# Antibody mutations against quinol monooxygenase YgiN

A loop serine sits at the centre of this site on YgiN, a quinol monooxygenase from Fodinibius, with an isoleucine and an acidic helix nearby. The binder is an antibody Fv. All structures and binding outcomes here are computed, not measured.

Target sequence: MKNSDLVIMTTAEAKPGKQKTVQQALRDVAKAARSQSGCIEYNVFRSAENPAVTVNFERWGSKEERDTFLASEDVKKFASAVSDGFVESPQPVSYEILEEA

Starting antibody: VH: QVQLVQSGAEVKKPGASVKVSCKASGYTDKYPQDNWVRQAPGQGLEWMGWIKPYNGNTNYAQKVQGRVTMTADTSTSTAYMDLRSLRSDDTAVYYCARRIRTEEEGGIYVWGQGTTVTVSS VL: DIVMTQTPLSLSVTPGQPASISCKSSQSLTQGDGPPRLYWYLQKPGQPPQLLIYKGSERFSGVPDRFSGSGSGTDFTLKISRVEAEDVGIYYCMQDPGGKLTFGQGTKVEIK

Predicted complex (target, then binder):
């Protein structure tokens, strides 16, 4: 039986001079996400090789619950705080769970 | 199916603390969410907060923020709600309610039997 | 914070007659074309709430088909097509989007 959890990974790169601002905004939105009942996990990783690059890992109980969060004031605040701070628009990519412990 | 069994009734004096337990059985979800809801005599249902036992994340209702601590012991499948600095208006039946994920989207809540806490001088 | 408002707060019903309970939320409970995160519970005296309806309109397993839920956005309705003696109690609507469980005030249903 398939696991119905929504898994999203998003790779992003901050513009030169924008790393601190972008990374603080990412920490803030991750904290807001974790306050949602539908958020199973939300983690932000920074590349050890290129500190301008981050990866968000998200796991949600449903697409509906993530969509509710995306429409929230916390996400609008995040969008405003990062305002054109990325090299390219980050694109979330969804995944299906193949195997987990 | 999942069953939730709560600890027994408590009588406390103002200023004391109470710790209510909620033991889950019959379910193997890795990512449960345990809610606490109370009901004062003759009143409606009031959400107090939740805990995610697998990572310890919590969300507390503003009214009890600062006086409540929710914890969980995954080895015994037991959630705890500790309410401090008790007042007479904390007299209520306290319920645990576990969110159970359904096959598609959303979820349902399974409720414990309730624990009566009486705060009186 | 979302406020859930139920009407009426009390309802006396002749056995076998229909009953209707309204629940209004201060914000939309529907996001896009997904189902609303709205629940209906019945609480009988001395018991925990028991689930009747989830997703606004889905009957929980074992709930008689005389119970139905409808609505979208901010306006939701629970209907009982023929009230029976076992249906007496207090009915609550509840929502859970955003991580907080929020309840209506409750509607007491009695048989007259």
């Amino acid at each position: 039986m398939k696991n119905s959890d929504l898994v999203i990974m998003t790779t992003a790169e901050a513009k030169p001079g924008k790393q601190k601002t972008v990374q603080q905004a990412l920490r803030d939105v991750a904290k807001a996400a974790r306050s949602q009942s539908g958020c199973i996990e939300y983690n932000v990783f920074r590349s050890a090789e290129n500190p301008a690059v981050t990866v968000n890992f998200e796991r949600w109980g449903s697409k509906e619950e993530r969509d509710t969060f995306l429409a929230s004031e916390d996400v609008k605040k995040f969008a405003s705080a990062v305002s054109d701070g990325f090299v390219e628009s980050p694109q979330p990519v969804s995944y299906e769970i193949l195997e987990e412990a | 199916q999942v069953q939730l069994v709560q600890s027994g009734a408590e009588v406390k004096k103002p200023g004391a603390s109470v710790k209510v337990s909620c033991k889950a059985s019959g379910y193997t979800d890795k990512y449960p969410q345990d809610n606490w809801v109370r009901q004062a005599p003759g009143q409606g249902l009031e959400w107090m907060g939740w805990i995610k036992p697998y990572n310890g994340n919590t969300n507390y209702a503003q009214k009890v923020q600062g006086r409540v601590t929710m914890t969980a012991d995954t080895s015994t499948s037991t959630a705890y709600m500790d309410l401090r600095s008790l007042r007479s208006d904390d007299t209520a039946v306290y319920y645990c309610a576990r969110r159970i994920r359904t096959e598609e989207e959303g979820g349902i809540y399974v409720w414990g039997q309730g624990t009566t806490v009486t705060v009186s001088s | 914070d979302i406020v859930m408002t139920q009407t009426p707060l009390s309802l006396s019903v002749t056995p076998g007659q229909p009953a209707s309970i309204s629940c209004k939320s201060s914000q939309s409970l529907t996001q896009g074309d997904g189902p609303p995160r709205l629940y209906w519970y019945l609480q009988k005296p001395g018991q925990p709430p028991q689930l009747l309806i989830y997703k606004g309109s889905e009957r929980f397993s074992g709930v008689p088909d005389r119970f139905s839920g409808s609505g979208s956005g901010t306006d939701f309705t629970l209907k009982i097509s023929r009230v029976e003696a076992e249906d007496v109690g207090i009915y609550y609507c509840m929502q859970d989007p955003g991580g907080k469980l929020t309840f209506g005030q409750g509607t007491k249903v009695e048989i007259k």

Numbering is sequential along each chain. Antibody residues are marked heavy or light, and all others belong to the target. Each mutant is made from, and compared with, the parent sequence, meaning the best design so far.

## Light p.Gln31Val + light p.Pro97Met

Problem: What do valine in CDR-L1 and methionine in CDR-L3 change?

Solution: The pair is predicted to strengthen binding and is carried forward. Light Val31 keeps the glutamine's contact with Asp67 and adds Thr68, while light Met97 rests against Thr68, which proline only grazed. Better nonpolar packing may explain the gain, though neither mutation is tested alone.

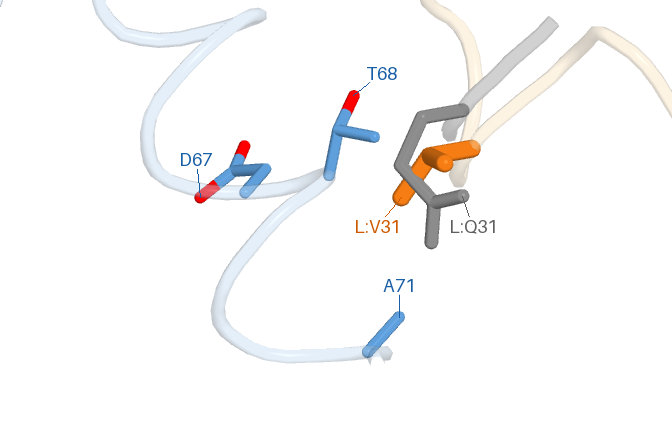
Light p.Gln31Val, with the old side chain gray, the new one orange, and target Asp67, Thr68 and Ala71 blue. In every panel, a dashed line is a polar contact in that particular model; some don't hold up in repeat predictions, and the text doesn't count them.

## Heavy p.Lys52Thr + heavy p.Arg99Asn

Problem: What if CDR-H2 and CDR-H3 each lose a positive charge?

Solution: Predicted binding is about the same, so the parent sequence stays. The lysine's hydrogen bonds to the Gln36 and Cys39 backbone disappear, as does the arginine's salt bridge with Glu65. New contacts between heavy Tyr31 and Asp5 may compensate.

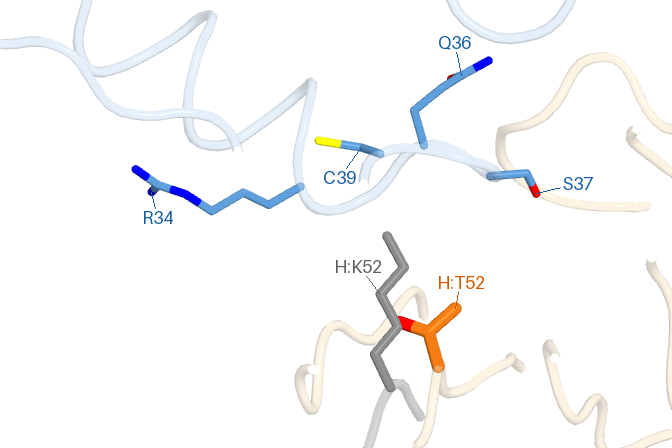
Heavy p.Lys52Thr with target Arg34, Gln36, Ser37 and Cys39.

## Heavy p.Arg99Tyr

Problem: How does tyrosine compare with this CDR-H3 arginine?

Solution: The calculation has no clear preference, and arginine stays. Tyrosine loses the packing against Ser37 and only brushes Glu65. Heavy Arg101 switches its salt bridge from Asp5 to Glu65, perhaps covering the loss.

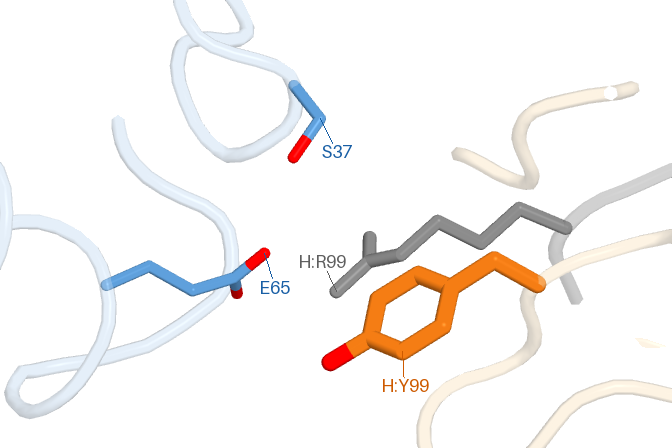
Heavy p.Arg99Tyr with target Ser37 and Glu65.

## Heavy p.Glu103Trp + light p.Pro35Asn

Problem: What follows from tryptophan in CDR-H3 and asparagine in CDR-L1?

Solution: This mutant is expected to be a weaker binder. The glutamate skimmed Met1 and Lys2, whereas tryptophan finds no lasting partner. Light position 35 has none before or after, so the contacts explain little.

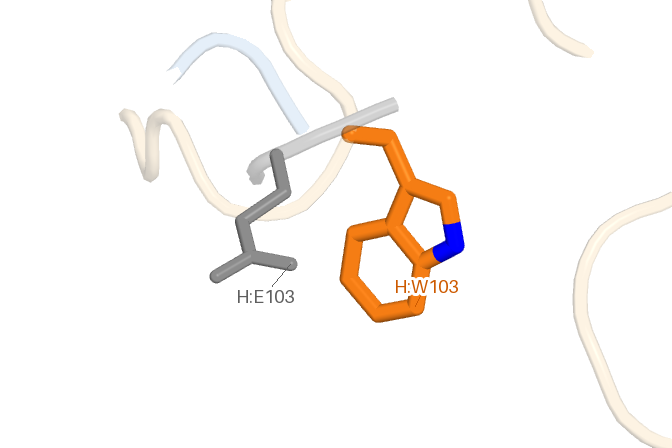
Heavy p.Glu103Trp, with the old binder overlaid on the new pose and no target residue near enough to draw.

## Heavy p.Tyr31Lys + heavy p.Arg99Tyr

Problem: What if a CDR-H1 lysine accompanies the CDR-H3 tyrosine?

Solution: Together they are predicted to weaken binding. Heavy Tyr31 lay against Ile40 and Arg59. Lysine keeps Ile40 and pairs with Asp5, but brings positive charge close to Arg59. Since heavy p.Arg99Tyr alone is neutral, the lysine is the likely cause.

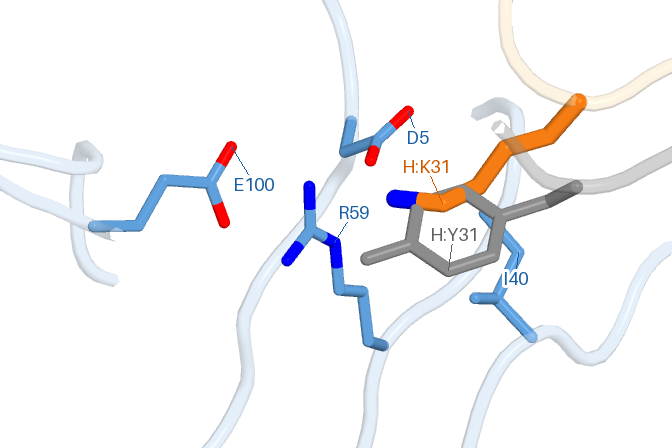
Heavy p.Tyr31Lys with target Asp5, Ile40, Arg59 and Glu100.

## Heavy p.Tyr31Met + light p.Gly98Glu

Problem: How do methionine in CDR-H1 and glutamate in CDR-L3 fare?

Solution: They are strongly disfavored by the calculation, which cannot place the antibody reliably. In the parent sequence, heavy Tyr31 covers Ile40 and Arg59, and the light Gly98 backbone hydrogen-bonds to Ser37. Losing the ring, crowding the serine, or both could be responsible.

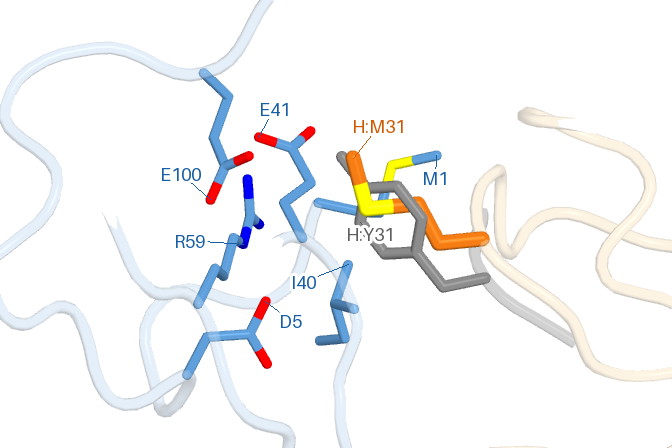
Heavy p.Tyr31Met with nearby target residues, including Asp5, Ile40 and Arg59.

## Heavy p.Asn55Met

Problem: What does a longer, nonpolar side chain do here in CDR-H2?

Solution: It is expected to hurt. Methionine lies against Arg34 and Ile40, where asparagine hardly reached Ile40. However, heavy Tyr54 loses Ile40 and heavy Trp50 loses Gln36, suggesting that the new packing comes at its neighbours' expense.

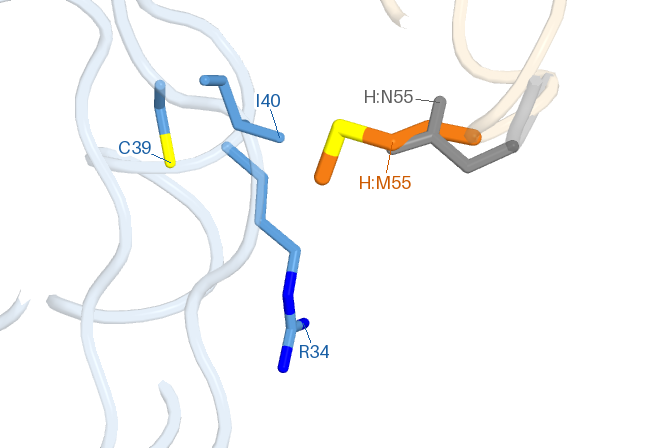
Heavy p.Asn55Met with target Arg34, Cys39 and Ile40.

## Heavy p.Tyr54Phe + light p.Asp96Gly

Problem: What happens when CDR-H2 loses a hydroxyl and CDR-L3 a side chain?

Solution: The mutant is predicted to bind far more weakly, and its pose is uncertain. The tyrosine leaned on Ile40, and the aspartate lightly touched Ser37. Glycine might loosen CDR-L3, but the two effects cannot be separated.

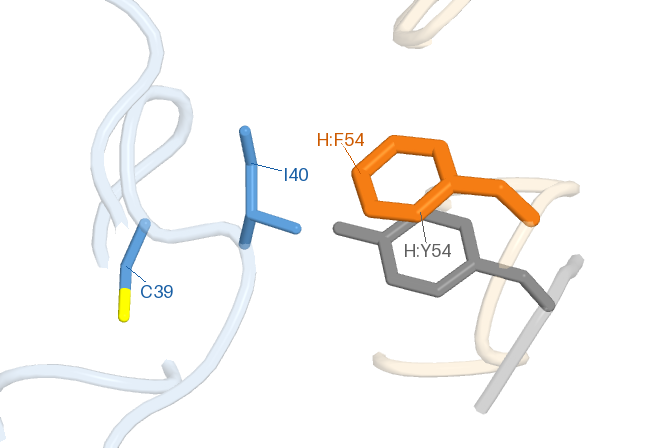
Heavy p.Tyr54Phe with target Cys39 and Ile40.

## Heavy p.Gln33Val

Problem: How does valine compare with glutamine in CDR-H1?

Solution: Valine is favored by the calculation and joins the parent sequence. It keeps the packing against Ser37 but gives up glutamine's hydrogen bond. Heavy Arg99 now bonds to that serine, and heavy Arg101 moves from Asp5 to Gly61 and Glu65. A compact side chain may let CDR-H3 settle better.

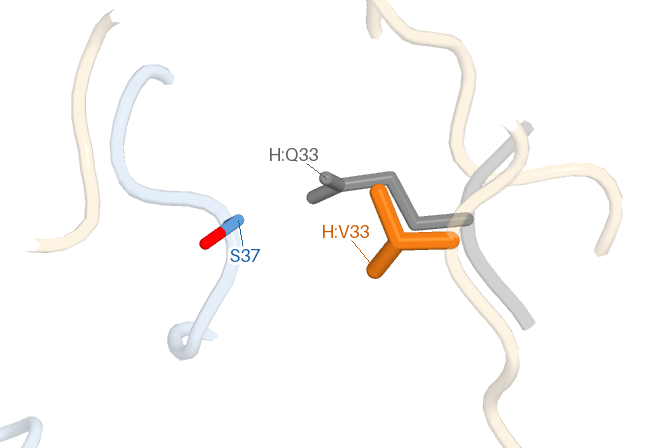
Heavy p.Gln33Val with target Ser37.

## Light p.Gly99Gln

Problem: What if this CDR-L3 glycine gains a polar side chain?

Solution: The mutation is predicted to weaken binding. Glutamine adds only a glancing contact with Asp74 to those with Ser35 and Gln36. The cost may be indirect: heavy Arg99 loses its hydrogen bond to Ser37, and heavy Arg101 returns to Asp5.

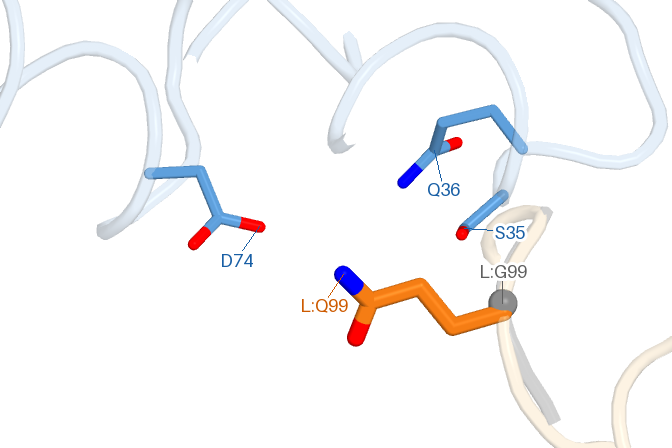
Light p.Gly99Gln with target Ser35, Gln36 and Asp74.

## Light p.Arg37Lys

Problem: Does the kind of positive side chain matter here in CDR-L1?

Solution: Little change in binding is expected, and arginine remains. Lysine forms a salt bridge with Glu64, where arginine only skimmed Glu64, Glu65 and Thr68. Heavy Tyr31 loses its packing against Arg59, possibly offsetting that.

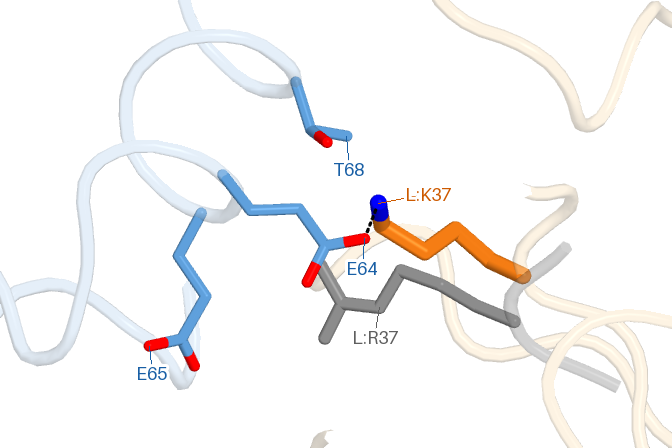
Light p.Arg37Lys with target Glu64, Glu65 and Thr68.

## Heavy p.Val33Ser + light p.Arg37Asn

Problem: What do small polar residues in CDR-H1 and CDR-L1 do?

Solution: They are expected to hurt. Serine scarcely reaches Ser37, against which valine sat, and asparagine retains only a faint touch on Thr68. Heavy Arg99 also loses its hydrogen bond to Ser37. Either mutation could contribute.

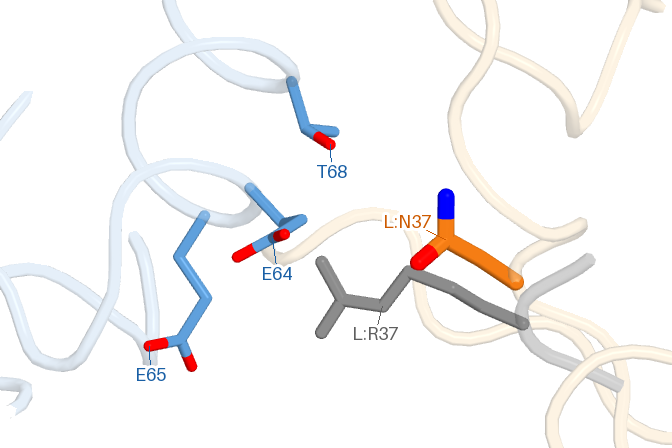
Light p.Arg37Asn with target Glu64, Glu65 and Thr68.

## Light p.Met97Ser

Problem: What if the CDR-L3 methionine becomes serine?

Solution: A much weaker binder is expected. Packing against Thr68 fades, and neighbouring light Gly98 loses its hydrogen bonds to Ser37. Methionine probably both covers the helix and holds the CDR-L3 backbone in position.

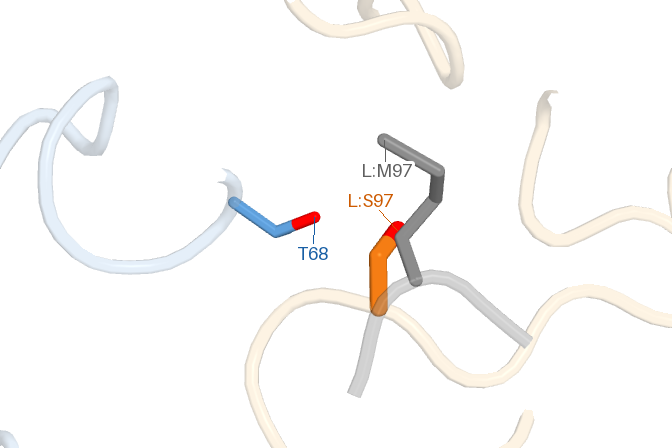
Light p.Met97Ser with target Thr68.

## Heavy p.Trp50Tyr

Problem: How does a different aromatic ring fare in CDR-H2?

Solution: Tyrosine is predicted to weaken binding greatly. Tryptophan spans Ser35, Gln36 and Ser37, while tyrosine covers only Ser37, although it hydrogen-bonds to the Ser35 and Ser37 backbone. Broad coverage appears to matter more here than added polar bonds.

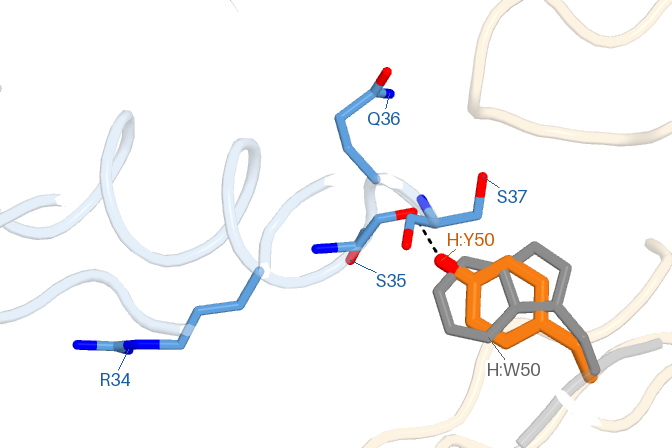
Heavy p.Trp50Tyr with target Arg34, Ser35, Gln36 and Ser37.

## Heavy p.Glu105His + light p.Arg37Phe

Problem: What happens when rings replace charges in CDR-H3 and CDR-L1?

Solution: Predicted binding holds roughly level, and neither mutation is kept. Histidine drops the glutamate's contact with the like-charged Glu64. Phenylalanine settles against Glu64 and Thr68, which arginine only brushed. The contacts do not explain why this brings no gain.

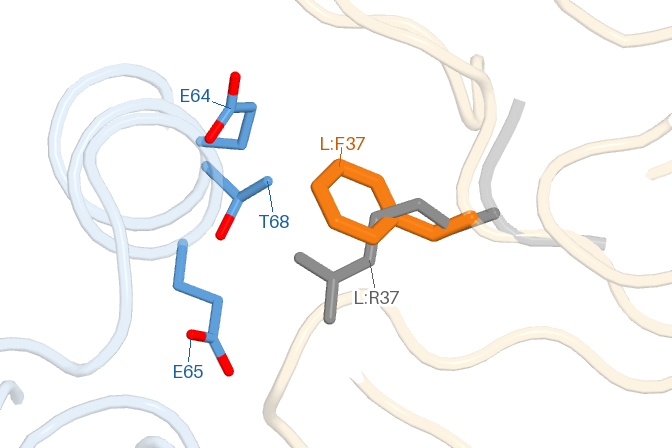
Light p.Arg37Phe with target Glu64, Glu65 and Thr68.

## Heavy p.Glu103Trp

Problem: What does the CDR-H3 tryptophan do by itself?

Solution: It is disfavored by the calculation. Glutamate grazed Met1, and tryptophan makes no stable contact. Exposing a large nonpolar ring may be costly, but the contacts offer no clear cause.

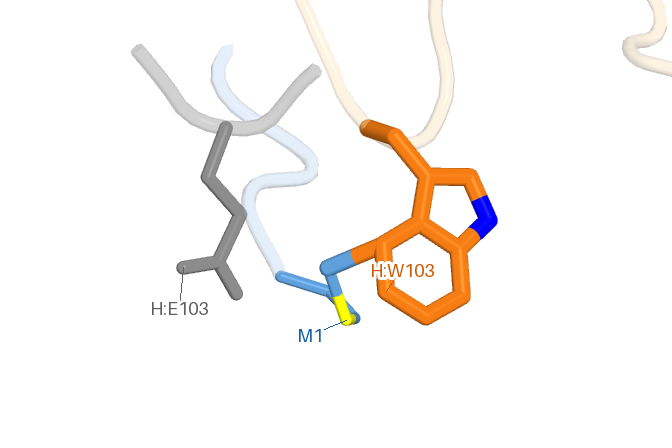
Heavy p.Glu103Trp with target Met1, the old binder overlaid on the new pose.

## Heavy p.Gly107Val + light p.Gly34His

Problem: What if glycines in CDR-H3 and CDR-L1 gain side chains?

Solution: This mutant is predicted to bind more tightly and becomes the parent sequence. Neither glycine had a lasting target contact. Light His34 now lies against Glu64 and Asp67 and hydrogen-bonds to Asp67, while heavy Val107 just reaches Glu65. Heavy Glu105 also no longer sits close to Glu64's negative charge. Each mutation's share is unknown.

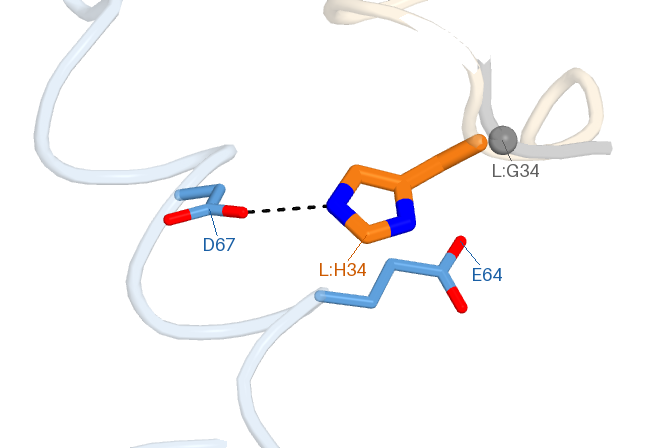
Light p.Gly34His with target Glu64 and Asp67.

## The resulting design

The best design carries heavy p.Gln33Val + heavy p.Gly107Val + light p.Gln31Val + light p.Gly34His + light p.Pro97Met. It is expected to be a far stronger binder than the starting antibody, and its interface is modelled with confidence.

Final antibody: VH: QVQLVQSGAEVKKPGASVKVSCKASGYTDKYPVDNWVRQAPGQGLEWMGWIKPYNGNTNYAQKVQGRVTMTADTSTSTAYMDLRSLRSDDTAVYYCARRIRTEEEGVIYVWGQGTTVTVSS VL: DIVMTQTPLSLSVTPGQPASISCKSSQSLTVGDHPPRLYWYLQKPGQPPQLLIYKGSERFSGVPDRFSGSGSGTDFTLKISRVEAEDVGIYYCMQDMGGKLTFGQGTKVEIK

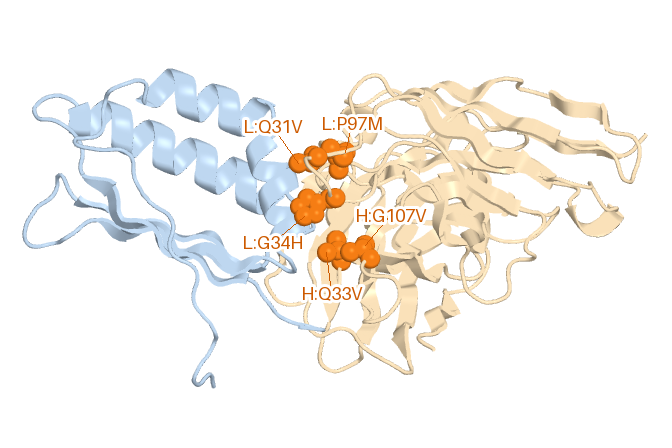
The whole final complex, with the target pale blue, the binder pale orange, and side chains that differ from the start as orange spheres.

## What this target wants

At the target's Ser37 loop, the predictions favor a broad tryptophan at heavy 50, a compact valine at heavy 33, and backbone hydrogen bonds from light Gly98. Along the helix from Glu64 to Ala71, they favor methionine at light 97. Valine at light 31, histidine at light 34 and valine at heavy 107 also appear to suit it, though each is tested only in a pair. Near Ile40, the favored designs keep tyrosines at heavy 31 and 54.

Heavy 52, heavy 99 and light 37 tolerate some substitutions, so a modelled hydrogen bond or salt bridge is not necessarily essential. The predictions argue against shrinking heavy Trp50 or light Met97, and against lysine at heavy 31, methionine at heavy 55, tryptophan at heavy 103 or glutamine at light 99.